# An antibody against the strands of a DUF3168 protein

The target was a DUF3168 domain-containing protein from Alphaproteobacteria, possibly a single domain of it. The site lay almost entirely on beta strands, where charged side chains mixed with aromatic and aliphatic ones.

Target sequence: MSAELAFQAGLLGHLSASPSVQGVFGHPARLFDRAPGGIAYPFVSLGRGESESADGDGVDLIEHRLTLHVWGRRDDADSVKTGIGALRKALRAGVPELDGAWRCVTCHVVYADVFSASDSRLLHALVRVRALIEAG

Starting antibody Fv: VH: QVQLVQSGAEVKKPGASVKVSCKAFGYTFTDYQMHWVRQAPGQGLEWVGWIQPEFGYTRYAQKFQGRVTMTRDTSISTAYMELSRLRSDDTAVYYCARDKWIYLGGGLDYWGQGTMVTVSS VL: DIQMTQSPSSVSASVGDRVTIACQASQSIRNYLNWYQQRPGKAPQLLIYKASTLQSGVPSRFSGSGSGTDFTLTINSLQPEDFATYYCQQSLSTPYTFGGGTKLEIK

This is the structural model for those sequences.
Amino acid sequence: MSAELAFQAGLLGHLSASPSVQGVFGHPARLFDRAPGGIAYPFVSLGRGESESADGDGVDLIEHRLTLHVWGRRDDADSVKTGIGALRKALRAGVPELDGAWRCVTCHVVYADVFSASDSRLLHALVRVRALIEAG
Amino acid sequence: QVQLVQSGAEVKKPGASVKVSCKAFGYTFTDYQMHWVRQAPGQGLEWVGWIQPEFGYTRYAQKFQGRVTMTRDTSISTAYMELSRLRSDDTAVYYCARDKWIYLGGGLDYWGQGTMVTVSS
Amino acid sequence: DIQMTQSPSSVSASVGDRVTIACQASQSIRNYLNWYQQRPGKAPQLLIYKASTLQSGVPSRFSGSGSGTDFTLTINSLQPEDFATYYCQQSLSTPYTFGGGTKLEIK
Repeated sequence: MSAELAFQAGLLGHLSASPSVQGVFGHPARLFDRAPGGIAYPFVSLGRGESESADGDGVDLIEHRLTLHVWGRRDDADSVKTGIGALRKALRAGVPELDGAWRCVTCHVVYADVFSASDSRLLHALVRVRALIEAG
Repeated sequence: QVQLVQSGAEVKKPGASVKVSCKAFGYTFTDYQMHWVRQAPGQGLEWVGWIQPEFGYTRYAQKFQGRVTMTRDTSISTAYMELSRLRSDDTAVYYCARDKWIYLGGGLDYWGQGTMVTVSS
Repeated sequence: DIQMTQSPSSVSASVGDRVTIACQASQSIRNYLNWYQQRPGKAPQLLIYKASTLQSGVPSRFSGSGSGTDFTLTINSLQPEDFATYYCQQSLSTPYTFGGGTKLEIK
């Protein structure tokens, strides 16, 4: 299993288990790799990820960055901002547990901003998560 | 290899508009933000703005707000910057440059060759 | 807007010298600081990102240090191709402002 796939699955599991995330995105939390049609707002979907070696001093580390897309209605504008806050809180509470020989060392939000989507009734937050992952 | 190819030099009169293009090669255009940076003759670099190509979202430096429009055509991997109500102090080389990261900057790792825009009466 | 101040505005040096260039931000930018080299008539090229990480293909004689508000670019054992103008840029928040530049000239 690749570090990227392990991180993606671990992150979704970690966020879905968070009470703060559930408080905004529902129970079970509306977090998806690929969102199904007809999903209620707000919800989160995964976006582009990228990896870079961060090796040094005999330690095998992978820096991974992943986009989370937070979608919400404009007429419920607080939901997207509250959603960003819930994601930050979940990652401050701990790092995702990863499958296989991979271990997440750090994981936190490094960027978040909110935009009016091309559908004028929607807001779209672009959220970047940075993780350091130890190779096993 | 990653390459950014810009449209040719432009000569404009004050009050006109200019639209500069930047065609991307060698990578998935929608995966990376595109910045525009200008440099007046003999001067330093000045950030104009960026566009997120997947969604068309933009952020502009306040100095250009209301005069600059950044767009893109994802079907031909091309970004555009249009600057209106030109004045002589808009004379500069305009660069497009790819951000290494989406959003919080990892640095501008590939630059176009630059487009000279000259504004004279 | 975050102001970026570079010093010196120019420096004269000889091949083999060690040169340092300073960059100061008007408020903390953590480590979101990039360095660029621009040779005459050419587009800028990324040297360093995240304050201290070398871009791929950049010689190891270049190094960056600092965090918060004070940053330094160091060139060890200056080579003829290093005579250029150097710019810092903050990338924490828009507008992603540049420093005024430091011209490095041959002595």

Every structure and binding effect described here was computed, not measured. Residues are numbered sequentially along each chain, without an antibody numbering scheme. Each mutant was made from, and compared with, the best design so far, called the parent sequence.

## Heavy CDR-H2 and target F115

The heavy Y57->M mutant's engagement with the target was predicted to fade. The tyrosine had rested against target F115, A117, H124 and L126 and hydrogen-bonded to H124. The mutant could not be placed reliably, but methionine's lack of a ring and a hydroxyl offered a plausible explanation. The tyrosine stayed.

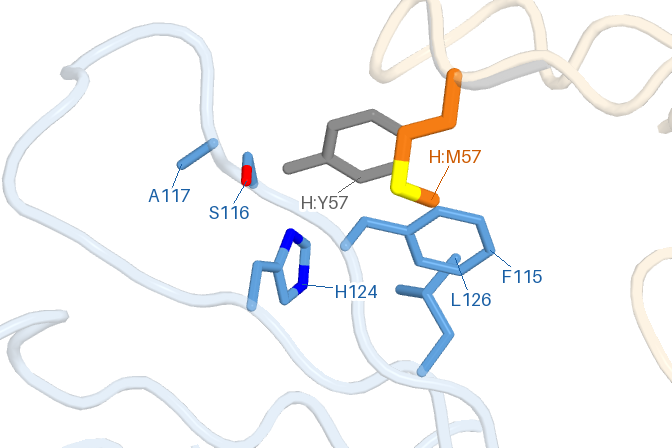
Heavy Y57->M is overlaid on the parent's pose near target F115, A117, H124 and L126, with the old side chain gray, the new one orange and target residues blue. Throughout, dashed lines are the polar contacts of just the one model drawn; a bond that most other predictions lack is treated as absent in the text.

## Heavy CDR-H3, CDR-H1 and light CDR-L3

For heavy Q33->A/L104->F, the direction of predicted binding was sharply upward. Heavy position 33 made no lasting target contact in either form. In CDR-H3, the leucine had touched target V110 and Y111, whereas the phenylalanine lay against Y111 and L126 and made a backbone hydrogen bond to R128.

Elsewhere, heavy I102 gained backbone hydrogen bonds to target E50 and R128, and heavy E54 formed a salt bridge with target R48, although heavy Y57 and Y103 gave up some packing. The larger ring may have seated the loop better, but neither mutation was tested alone. Both entered the parent sequence.

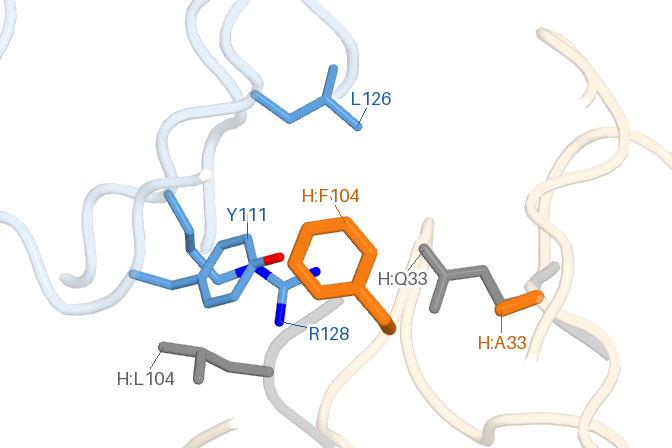
Heavy Q33->A/L104->F is shown near target Y111, L126 and R128, with the old binder overlaid on the new pose.

Consider heavy W101->Q/Y103->D, which badly hurt predicted binding. These CDR-H3 rings had covered target R65 and T67, respectively, and without them no dependable pose emerged. Smaller polar side chains probably could not supply the same broad surfaces, though the share of each mutation was unknown. Neither was kept.

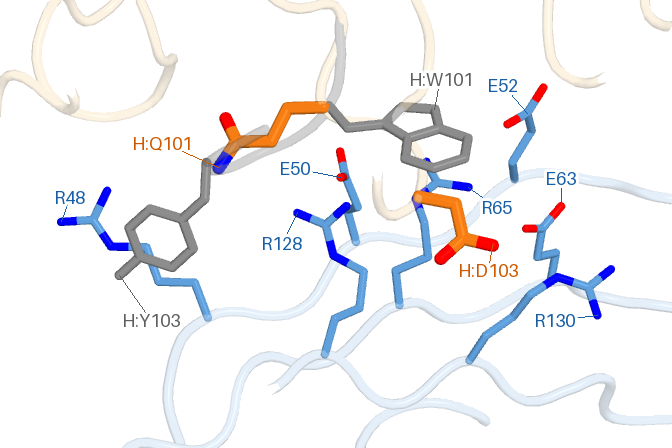
Heavy W101->Q/Y103->D is overlaid on the parent's pose near target R48, E50, R65 and R128.

Taken as a pair, heavy D31->A/light L92->S appeared to favor binding in the prediction. The alanine in CDR-H1 still touched target R48 but lost the aspartate's salt bridge to it. Light position 92, in CDR-L3, only grazed target Y111 before and after. These contacts did not explain the gain, which could not be assigned to either mutation. Both were carried forward.

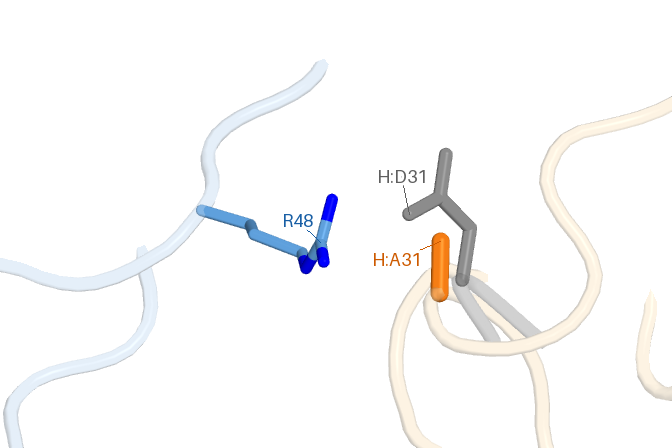
Heavy D31->A is shown beside target R48.

## The rings and charges of heavy CDR-H2

The heavy Y57->T/R59->M mutant's modelled engagement fell steeply. Heavy Y57 had contacted target F115, A117 and H124. Heavy R59 had paired with target D113, hydrogen-bonded to the V114 backbone and leaned on F115. The mutant had no trustworthy pose, perhaps because it removed both a ring and a complementary charge from one patch. The parent sequence was retained.

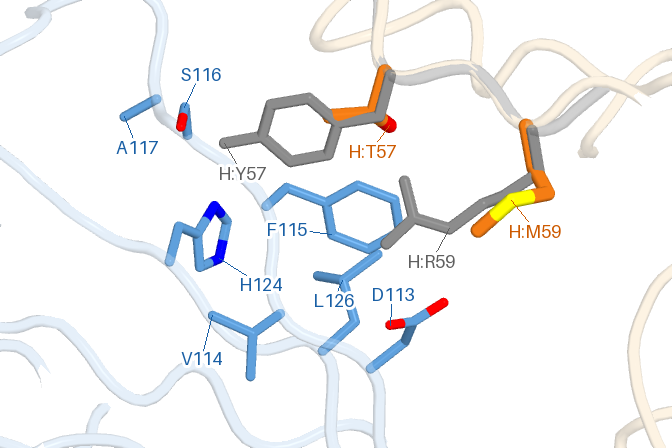
Heavy Y57->T/R59->M is overlaid on the parent's pose near target D113, V114, F115 and H124.

For heavy Y57->D, computed binding went sharply downward. Its pose was uncertain too, but this single mutation showed that position 57 mattered even with heavy R59 intact. Aspartate was probably too short to replace the ring against target F115, A117 and H124, and burying its charge there would be costly. It was set aside.

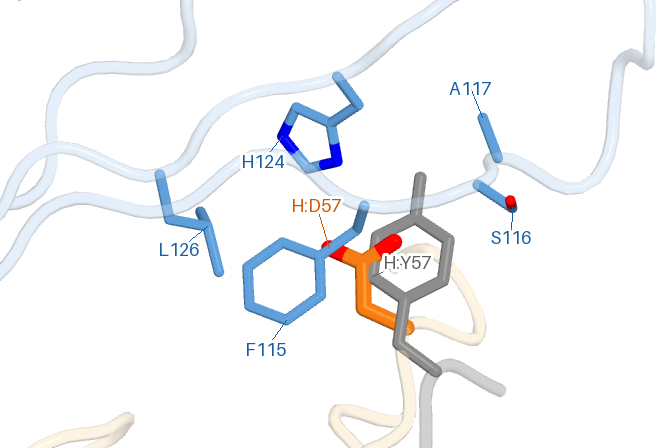
Heavy Y57->D is shown with target F115, A117, H124 and L126.

Now consider heavy E54->W, which greatly hurt predicted binding. The glutamate had formed a salt bridge with target R48, while the tryptophan mutant could not be positioned with confidence. Lost charge, added bulk or both could have been responsible. The glutamate remained.

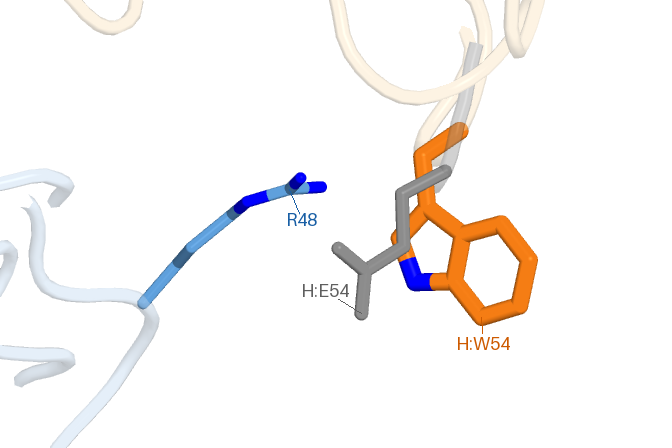
Heavy E54->W is shown beside target R48.

## Heavy CDR-H3 between target E50 and Y111

Taken together, heavy I102->E/F104->L appeared to strongly disfavor modelled binding. The isoleucine had lain against target R48 and E50, with backbone hydrogen bonds to E50 and R128. In the mutant the pose shifted, the glutamate touched target V110 instead, and the leucine kept only Y111 of the phenylalanine's partners. The salt bridges from heavy E54 to target R48 and from light K50 to target E52 also disappeared. Repulsion near target E50 and reduced packing at heavy position 104 may both have contributed. The pair was dropped.

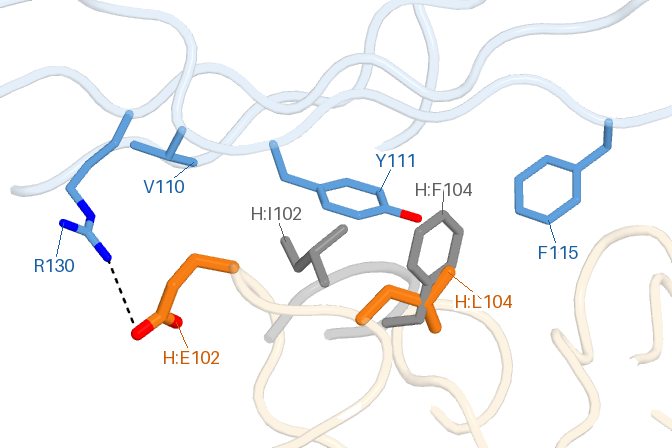
Heavy I102->E/F104->L is shown near target V110, Y111, F115 and R130, with the old binder overlaid on the new pose.

The heavy F104->G mutant's engagement was predicted to fade markedly. Glycine held none of the phenylalanine's contacts with target Y111, L126 and R128. Heavy Y103 picked up Y111 and L126, but heavy I102 lost its hold on target E50, and light Y49 lost its hydrogen bond to target E52. The ring therefore seemed to support its neighbors as well as cover the target, which a flexible glycine could hardly do. Phenylalanine was retained.

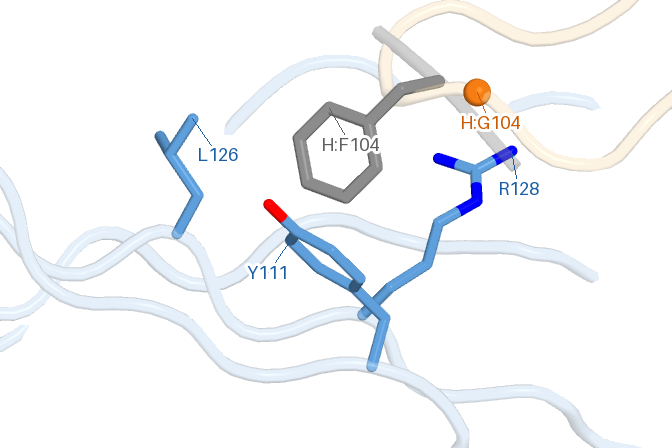
Heavy F104->G is shown with target Y111, L126 and R128.

For heavy F55->Y/I102->E, the predicted direction was steeply downward. The tyrosine in CDR-H2 preserved packing against target H69 and H124. The glutamate gained a salt bridge to target R48 but lost the packing against E50 and the backbone hydrogen bonds to E50 and R128. Light K50 also lost its salt bridge to target E52. Both mutants carrying heavy E102 thus suggested that an acid was poorly suited near target E50, although neither isolated it. The parent sequence stood.

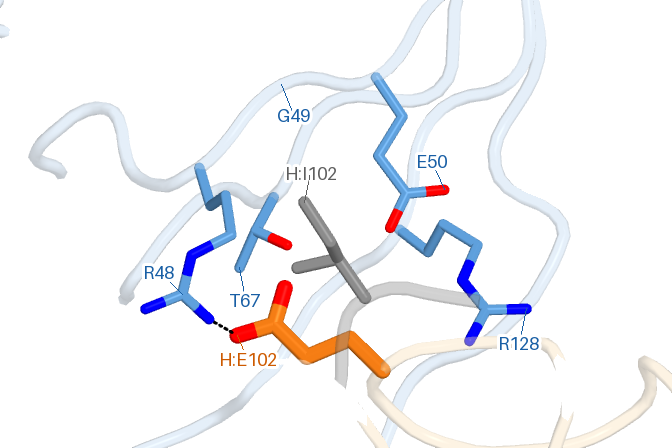
Heavy I102->E is shown with target R48, E50, T67 and R128.

## The heavy chain around target L126

Turn to heavy Q52->I, which helped predicted binding. The glutamine in CDR-H2 had made no persistent target contact, and the isoleucine just brushed target L126. Elsewhere, light N31 gained a hydrogen bond to target R130. A nonpolar side chain may have suited the leucine's surroundings better, though so faint a contact explained little. The mutation joined the parent sequence.

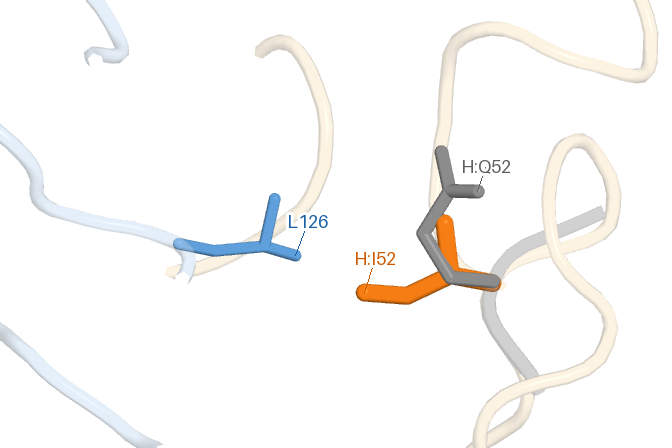
Heavy Q52->I is shown beside target L126.

Taken jointly, heavy F55->L/F104->M appeared to greatly disfavor computed binding. Heavy position 55 exchanged target H69 and H124 for L126. The methionine kept target Y111 but lost L126 and R128, including the backbone hydrogen bond. Both replacements were hydrophobic, so a flat aromatic shape probably mattered at one or both positions. Neither was adopted.

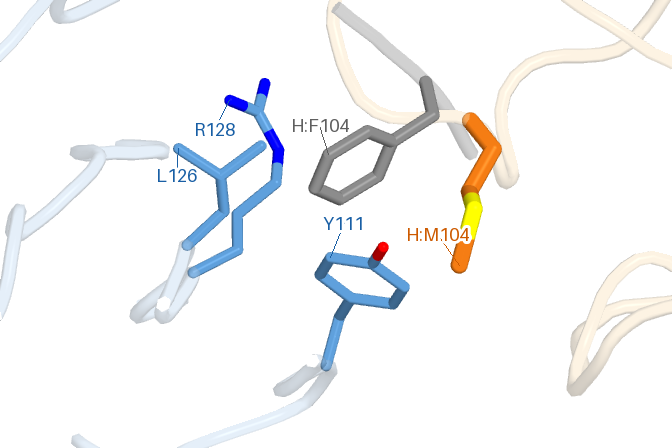
Heavy F104->M is shown with target Y111, L126 and R128.

## Heavy CDR-H2 at target R48 and H124

The heavy E54->Q mutant's predicted engagement weakened greatly. Glutamine, similar in size but neutral, lost the salt bridge to target R48 and found no stable partner. CDR-H3 changed too: heavy W101 gained packing against target R128, but heavy I102 lost its hydrogen bond to that residue, and heavy Y103 and F104 lost target R48 and L126, respectively. Together with the tryptophan mutant, this pointed to the negative charge as the important feature. The glutamate was kept.

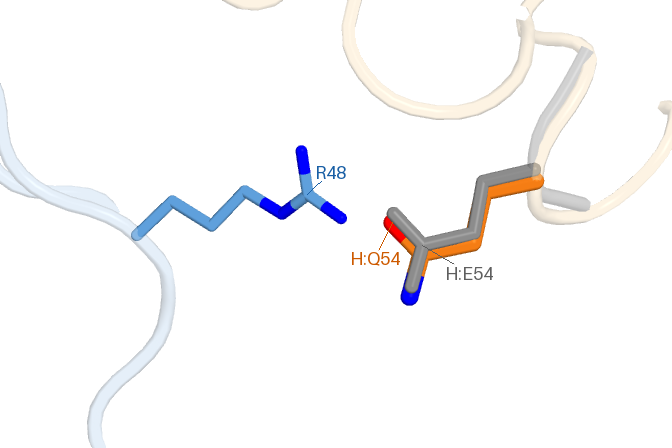
Heavy E54->Q is shown beside target R48.

For heavy Y57->N/T58->V, expected binding moved far downward. Asparagine still touched target F115 and hydrogen-bonded to H124, but it no longer packed against A117 or H124. Heavy position 58 only skimmed target F115 in either form, and heavy F55 gained a contact with target W71. The valine's effect was not separated, but all the replacements of heavy Y57 fitted a need for the ring's broad surface. These mutations were not carried forward.

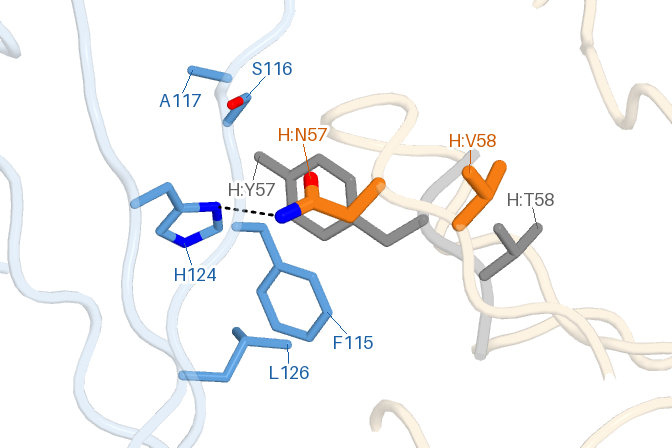
Heavy Y57->N/T58->V is shown with target F115, A117, H124 and L126.

## The whole interface

The best design combined heavy D31->A/Q33->A/Q52->I/L104->F with light L92->S. It was predicted to bind far better than the start, and its interface was modelled with confidence.

Final sequence: VH: QVQLVQSGAEVKKPGASVKVSCKAFGYTFTAYAMHWVRQAPGQGLEWVGWIIPEFGYTRYAQKFQGRVTMTRDTSISTAYMELSRLRSDDTAVYYCARDKWIYFGGGLDYWGQGTMVTVSS VL: DIQMTQSPSSVSASVGDRVTIACQASQSIRNYLNWYQQRPGKAPQLLIYKASTLQSGVPSRFSGSGSGTDFTLTINSLQPEDFATYYCQQSSSTPYTFGGGTKLEIK

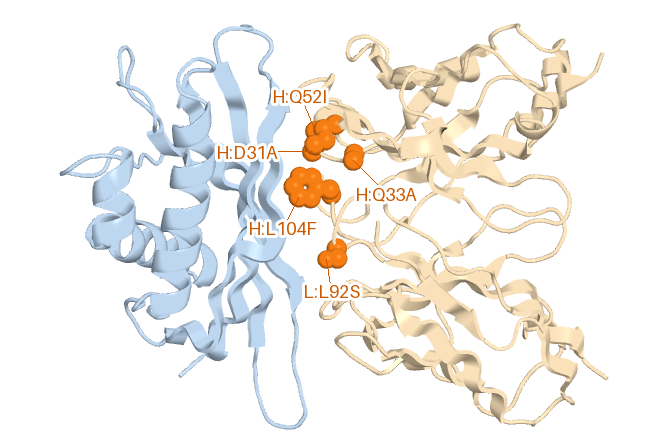
The final complex is shown with the target pale blue, the binder pale orange and side chains that differ from the start as orange spheres.

The predictions favored aromatic side chains spread across the strands: heavy F104 against target Y111, L126 and R128, and heavy Y57 against target F115, A117 and H124. They also favored an acid at heavy 54, facing target R48, and isoleucine over glutamine at heavy 52. Paired mutations gave less direct support for rings at heavy 55, 101 and 103, for heavy R59 opposite target D113, and for nonpolar heavy I102 with its backbone bonded to target E50 and R128. Light N31, Y32, Y49 and K50 added polar contacts around target R130, E52 and E63, but were never varied.

The predictions argued against trading the interface rings for smaller or more flexible side chains, neutralizing heavy E54, or placing an acid at heavy 57 or, probably, heavy 102. They favored salt bridges that left the surrounding packing and backbone hydrogen bonds intact.